Point mutations in a nanobody directed at a PPC domain-containing protein

The target is a PPC domain-containing protein from Archangium lansinium, possibly a single domain of it: MPSSASWGNTVTLVTGVDGWDDDVTHPFLLNGAALVDLSENVGLKIAVPEGATKLTVTTQGPTGTSRDPGDVDLYILNLKPPSTTKYTCKSEYVGIKQVCTITNPPPGSWYIQTYLTSGTYDVKATYE

The starting binder is a nanobody, numbered sequentially rather than by an antibody scheme: EVQLVESGGGLVQAGGSLRLSCVASGIDISDDVLAWYRQPPGNERDWVATIYDESTYYADSVKGRFTVSRDNAKNTLYLQMNSLEPEDTATYYCWDQDNMIWGQGTLVTVSS

Backbone model:
Amino acid sequence: MPSSASWGNTVTLVTGVDGWDDDVTHPFLLNGAALVDLSENVGLKIAVPEGATKLTVTTQGPTGTSRDPGDVDLYILNLKPPSTTKYTCKSEYVGIKQVCTITNPPPGSWYIQTYLTSGTYDVKATYE
Amino acid sequence: EVQLVESGGGLVQAGGSLRLSCVASGIDISDDVLAWYRQPPGNERDWVATIYDESTYYADSVKGRFTVSRDNAKNTLYLQMNSLEPEDTATYYCWDQDNMIWGQGTLVTVSS
Repeated sequence: MPSSASWGNTVTLVTGVDGWDDDVTHPFLLNGAALVDLSENVGLKIAVPEGATKLTVTTQGPTGTSRDPGDVDLYILNLKPPSTTKYTCKSEYVGIKQVCTITNPPPGSWYIQTYLTSGTYDVKATYE
Repeated sequence: EVQLVESGGGLVQAGGSLRLSCVASGIDISDDVLAWYRQPPGNERDWVATIYDESTYYADSVKGRFTVSRDNAKNTLYLQMNSLEPEDTATYYCWDQDNMIWGQGTLVTVSS
């Protein structure tokens, strides 16, 4: 339960949002949604519409404080899944809290990949 | 040696047209996500257009005026810019996402 109350009210994963042959291994987050209490790597997408001015993807621990133990890395890429060598943004700071912010993001699916070394985390994606 | 080289920039009157080219060498761009970005004087680099497979995407500010395309046989990415406005003045860069490389840029100046 005591997940990311400050992050939003509903966690929803959907598939097939962007049409034919959707990649079910990367389900979509709805705008502003978070997937919480993760204890493994995840691959996700967010569909960014034309005209968005900012995309923010974050990971955060259960308390949101520096006391949250563990380490997770965050990678994002437009239109294709990222890797440790192919990304628009990566965030690999020590700890669980990571942030990628893209100004005037190109539209389309944005792939989100996490790599968890230890601990638990939430991931959230929001465009505006 | 892998590189992208833009060309076709220059000075043009408002309302005019230019066609930019980005020639790739050392890599094959046929399956890549390719994009144009621009950096106005004193500002950050900003996304303009993307082409991937048969899909094209445009920033709102250029939609309807700019067309991105590619010629895989020539290993070249293009940007056709029509109805140019002074606000389009910038250094234009091509970007190959799959290889994570930028071109060196070509300057476009649109005079009023």

All structures and changes in binding described here are computed predictions, not measurements.

The first mutant carries Y52R in the binder's CDR2, where the tyrosine rests against target L79 and K80. With this mutation, predicted association deteriorates sharply relative to the starting design, which serves as the reference. The arginine touches L79 and hydrogen bonds to its backbone, and binder Y57 gains contact with target W20, but the packing against K80 is lost. A positive charge probably sits poorly beside that lysine.

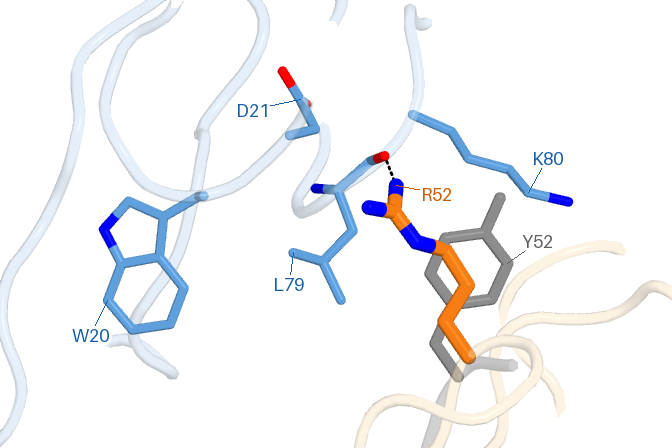
Y52R is shown with target W20, D21, L79 and K80, with the old side chain gray, the new one orange and target residues blue. These views use one predicted model apiece and draw its polar contacts as dashes; the text counts only contacts that most of the models share.

Q97D alters a CDR3 glutamine that touches target L77 and hydrogen bonds to the backbone of N78. What follows is a large predicted impairment of binding. The mutant cannot be placed reliably on the target, so any explanation is tentative, but aspartate is shorter, is charged and lacks a side-chain hydrogen bond donor.

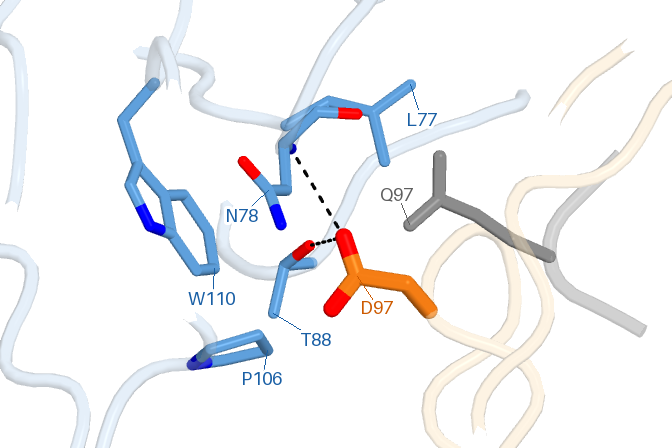
Q97D is shown with target L77, N78, T88, P106 and W110.

Y57Q replaces a CDR2 tyrosine lying against target L79 and P107. This mutation is predicted to impair binding severely. The glutamine keeps the contact with P107 and loses the one with L79, although that difference alone does not establish why the effect is so large.

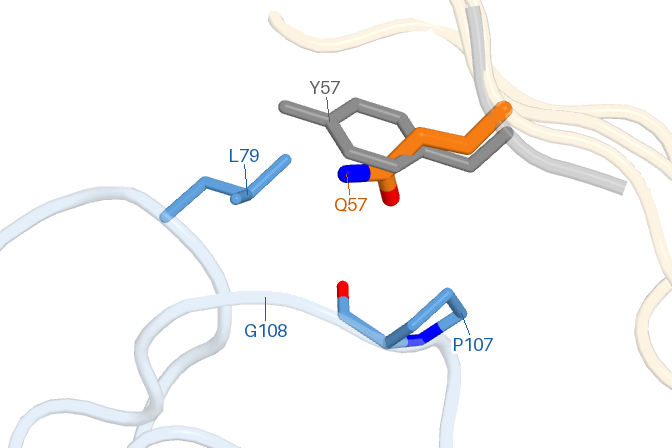
Y57Q is shown with target L79, P107 and G108.

M100Y puts an aromatic ring in place of a CDR3 methionine that contacts target K86 and Y87. With it, the modelled association becomes much weaker. The tyrosine retains both contacts and adds a hydrogen bond to the Y87 backbone, while binder D46 loses its hydrogen bond to target N104. The rigid ring may be hard to accommodate without disturbing other parts of the interface.

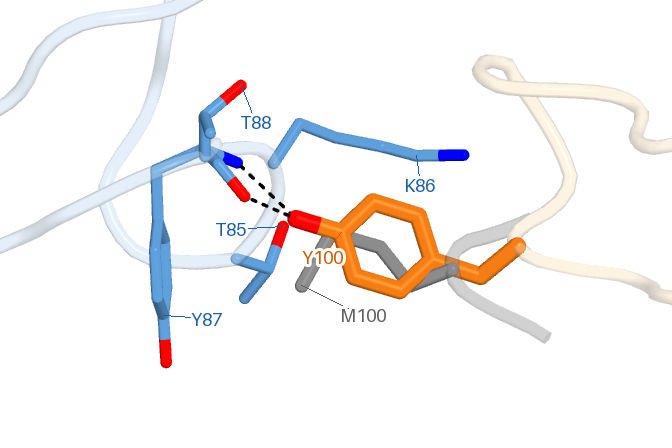
M100Y is shown with target T85, K86, Y87 and T88.

Q97N shortens the binder glutamine that reaches target L77 and the N78 backbone, while preserving its amide. The predicted consequence is weaker binding. The asparagine hydrogen bonds to target T88 instead, and the pose shifts. Binder D32 and D98 gain contacts with target K86, and binder W47 with target E50, but binder D46, Y57 and K63 part from target N104, P107 and E50, respectively. A short polar side chain may offer too little packing to make this rearrangement pay.

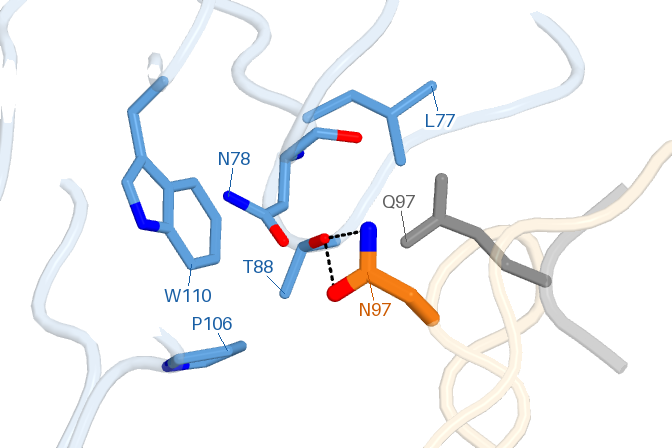
Q97N is shown with target L77, N78, T88, P106 and W110.

D32F changes a CDR1 aspartate that only grazes target K80. It leaves predicted binding about where it was, and the starting design remains the reference. The phenylalanine is equally marginal in its contact with K80, which suggests that this position contributes little in the present pose.

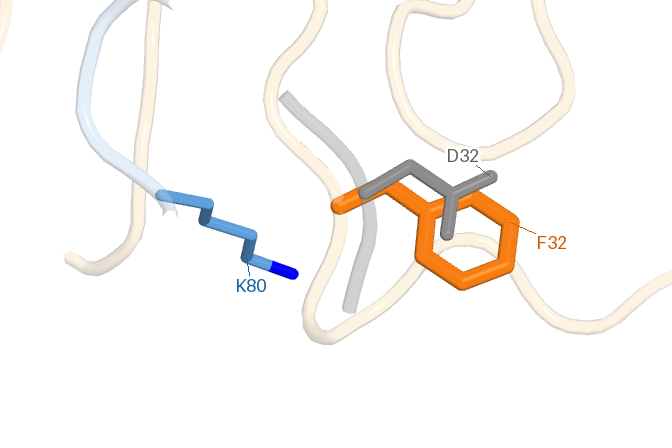
D32F is shown with target K80.

Y57T returns to the binder tyrosine that lies against target L79 and P107. With threonine here, the computed association seems to hold, and the reference is unchanged. Like glutamine, threonine touches P107 without reaching L79. The aromatic ring therefore appears dispensable, and the contacts do not explain why the two replacements fare so differently.

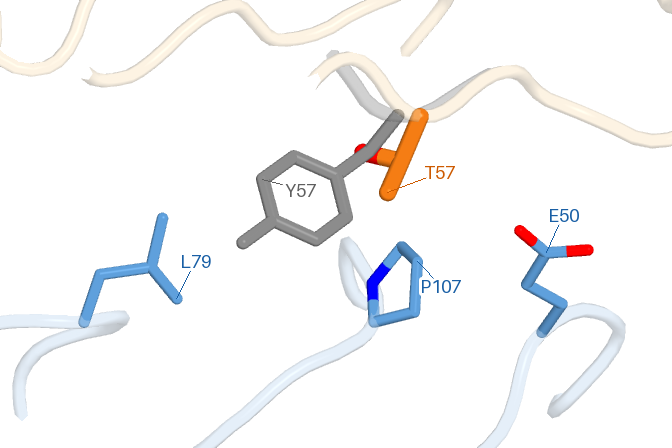
Y57T is shown with target E50, L79 and P107.

T50S removes a methyl group from a CDR2 residue in faint contact with target L79 and P106. No net effect on binding is predicted, and the mutation is not kept. The serine brushes only P106, so the methyl group probably adds little.

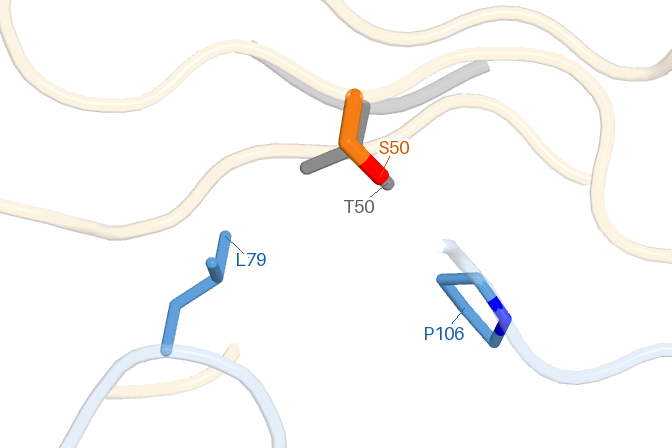
T50S is shown with target L79 and P106.

D98L replaces a CDR3 aspartate that lies against target K80, forms a salt bridge with it and makes a backbone hydrogen bond to target K86. The mutation greatly impairs predicted binding. No dependable pose emerges, so the leucine's contacts are unknown. Depriving K80 of its negative partner is a plausible cause.

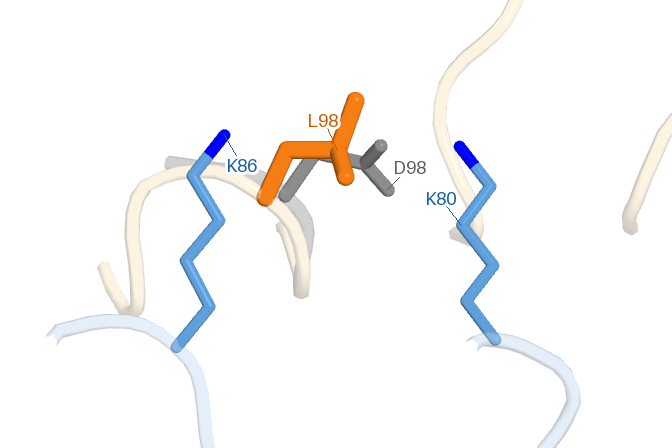
D98L is shown with target K80 and K86, with the mutant laid onto the earlier design's pose.

Q97M exchanges the binder glutamine that contacts target L77 and the N78 backbone for a nonpolar residue of similar length. With it, predicted association improves, and this mutant becomes the reference. The methionine settles against target N78, P106 and W110, and its backbone hydrogen bonds to T88.

The pose shifts as well. Binder D32 forms a salt bridge with target K86, and framework Y37 touches target P106 and hydrogen bonds to the N104 backbone. The contacts that binder D46, Y57 and K63 give up are the same as with Q97N. Since both mutants shift, the advantage probably comes from a flexible hydrophobic side chain fitting against the proline and tryptophan rings, perhaps helped by the new Y37 contacts.

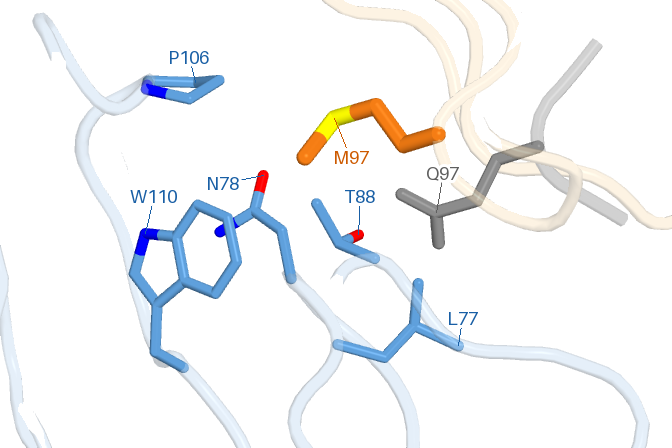
Q97M is shown with target L77, N78, T88, P106 and W110.

On this background, N99A truncates a CDR3 asparagine that hydrogen bonds to target K86. What follows is a large loss of predicted binding. The alanine makes no persistent contact with the target. The amide may matter for its bond to the lysine, for the shape of the loop, or for both.

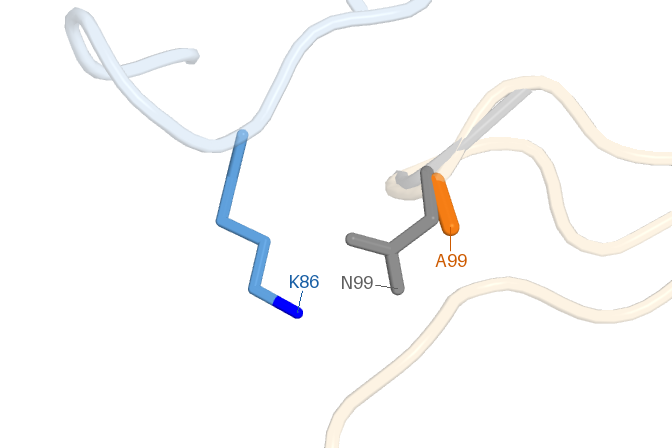
N99A is shown with target K86.

Y52S removes the binder ring that still rests on target L79 and K80. This mutation is expected to weaken binding. The serine touches only L79, while binder M97 loses contact with target W110 and binder N99 loses its bond to target K86. Together with Y52R, this suggests that the broad tyrosine ring is useful because it spans both the leucine and the lysine.

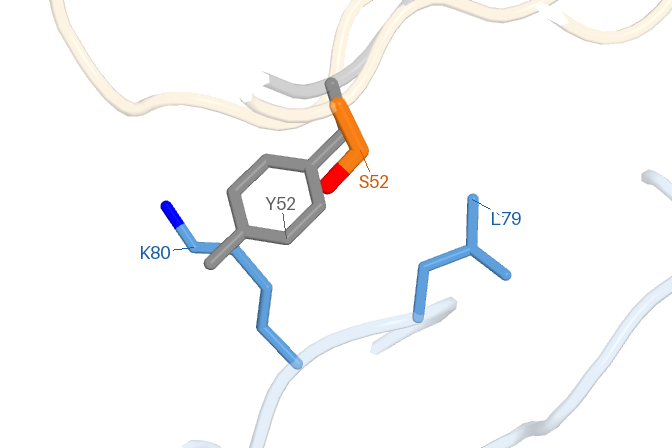
Y52S is shown with target L79 and K80.

D32G removes the CDR1 side chain that now forms a salt bridge with target K86. With glycine here, the modelled association deteriorates markedly. The residue has no lasting target contact, and the pose moves, restoring some contacts of the starting design and bringing binder M97 against target L77. Binder D31 loses its bond to target K80, and binder Y37 leaves target N104 and P106. The earlier tolerance of D32F suggests that the aspartate matters once the pose brings it to K86, although glycine's flexibility may also contribute.

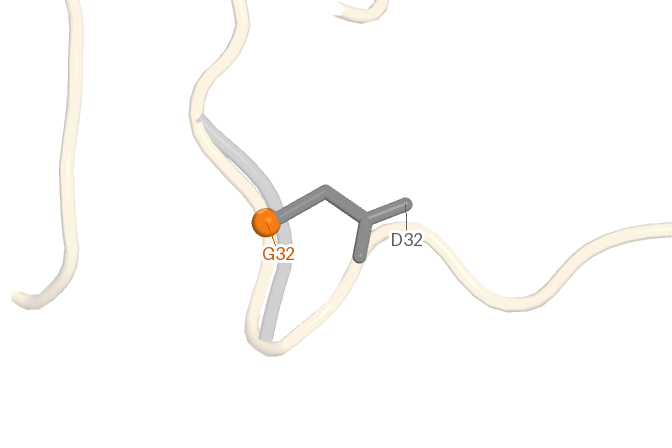
D32G is shown with the old binder laid onto the new pose and no target residue close enough to be drawn.

M100S places a small polar residue where the binder methionine now lies against target Y87 and T88. The predicted result is enhanced binding, and this mutant, which retains Q97M, becomes the reference. The serine gives up Y87 but stays against T88 and hydrogen bonds to its backbone. A compact hydroxyl-bearing side chain seems well suited to this accessible stretch of target main chain.

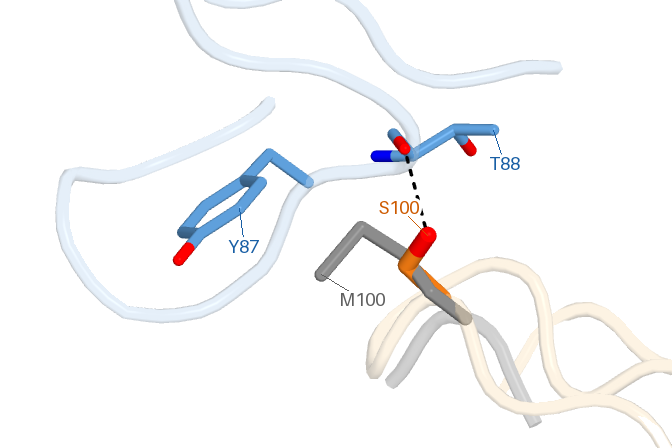
M100S is shown with target Y87 and T88.

S100F replaces that binder serine, with its hydrogen bond to target T88, by a large hydrophobic residue. The mutation impairs computed binding. The phenylalanine still touches T88, but its side chain cannot make the bond. Since tyrosine also fares poorly here despite forming a hydrogen bond, albeit on the starting background, small size probably matters alongside polarity.

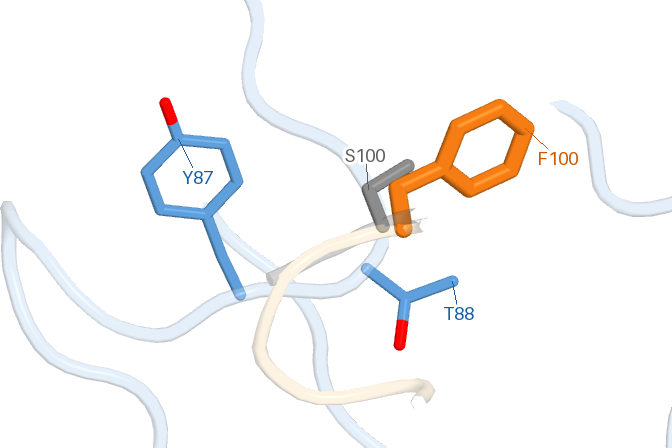
S100F is shown with target Y87 and T88.

M97P alters the binder methionine that nestles against target N78, P106 and W110 and pairs its backbone with that of T88. With proline, predicted association falls steeply. A hydrogen bond to T88 survives, but the backbone pairing and the side-chain packing disappear, and binder S100 no longer rests on T88. Framework E44 also loses a hydrogen bond to target N104. Proline lacks both methionine's reach and a backbone amide hydrogen, which likely accounts for the local losses.

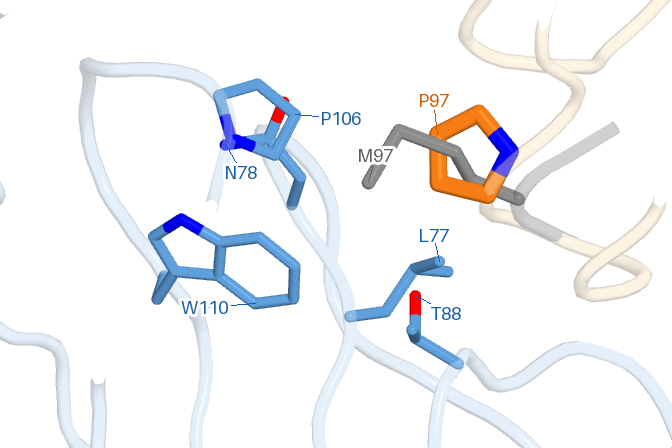
M97P is shown with target L77, N78, T88, P106 and W110.

M97R introduces a long, charged side chain where the same methionine meets target N78, P106 and W110. A severe impairment of binding is predicted. The placement of this mutant is too uncertain to assign contacts. As with aspartate at this position, a charge may be poorly tolerated against a largely nonpolar patch.

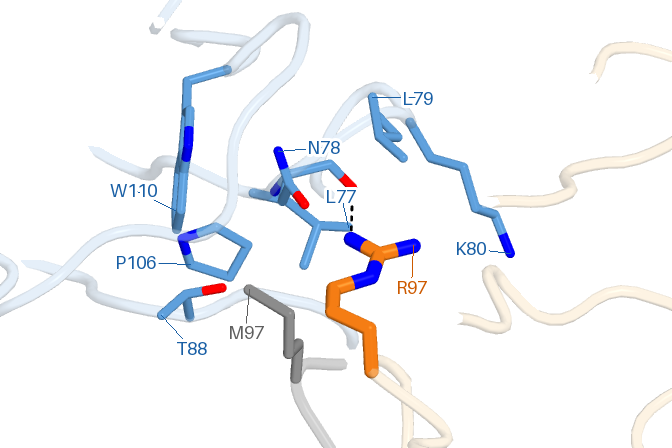
M97R is shown with target L77, N78, L79, K80, T88, P106 and W110.

D98A trims the binder aspartate that now touches target L77 and K86, forms a salt bridge with K80 and pairs its backbone with that of Y87. The mutation reduces predicted binding. The alanine keeps the K86 contact and the backbone bond but loses L77 and the salt bridge, and binder S100 loses its packing against target T88. Taken with D98L, this points to a need for the negative charge.

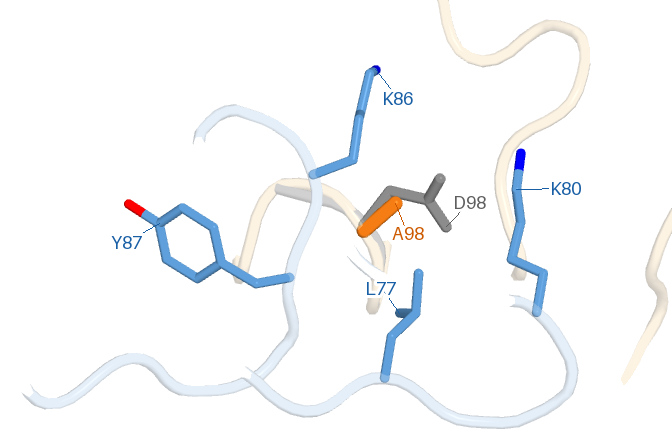
D98A is shown with target L77, K80, K86 and Y87.

The best design overall carries Q97M and M100S, has a confidently modelled interface and is predicted to bind far better than the starting nanobody. Its sequence is: EVQLVESGGGLVQAGGSLRLSCVASGIDISDDVLAWYRQPPGNERDWVATIYDESTYYADSVKGRFTVSRDNAKNTLYLQMNSLEPEDTATYYCWDMDNSIWGQGTLVTVSS

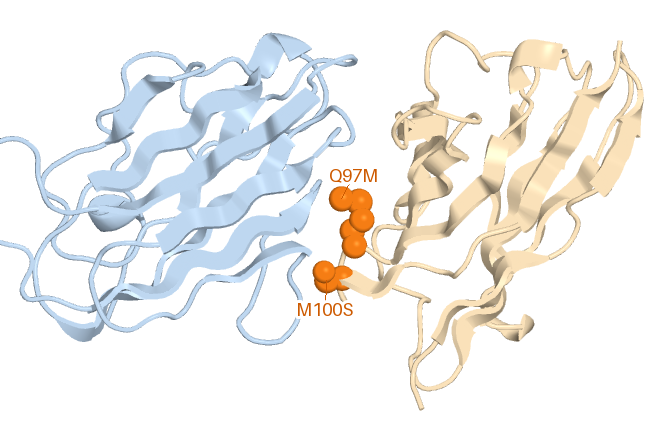
The whole final complex is shown with the target pale blue, the binder pale orange and the side chains that differ from the start as orange spheres.

Against this target, the predictions favor an interface centered on CDR3. Binder position 97 does best with a flexible hydrophobic side chain that reaches target N78, P106 and W110 while leaving its backbone free to pair with T88. Binder position 100 prefers a small residue able to hydrogen bond to the backbone of that same threonine. The target's lysines call for acidic or polar partners, with binder D98 facing K80 and binder D32 facing K86. Binder N99 also appears worth keeping, although its bond to K86 is not evident in the final complex. Around this core, aromatic residues cover the target's loops: binder Y52 lies on L79 and K80, framework Y37 on P106, and framework W47 on P106 and P107, though these two framework positions are untested.

The predictions disfavor charged residues, short polar residues and proline at binder position 97, aromatic rings at 100, and arginine or serine at 52. They also disfavor removing the aspartate at 98, or the one at 32 once it pairs with target K86. In the starting pose, binder position 50 tolerates serine and position 57 tolerates threonine but not glutamine, with no predicted gain at either site.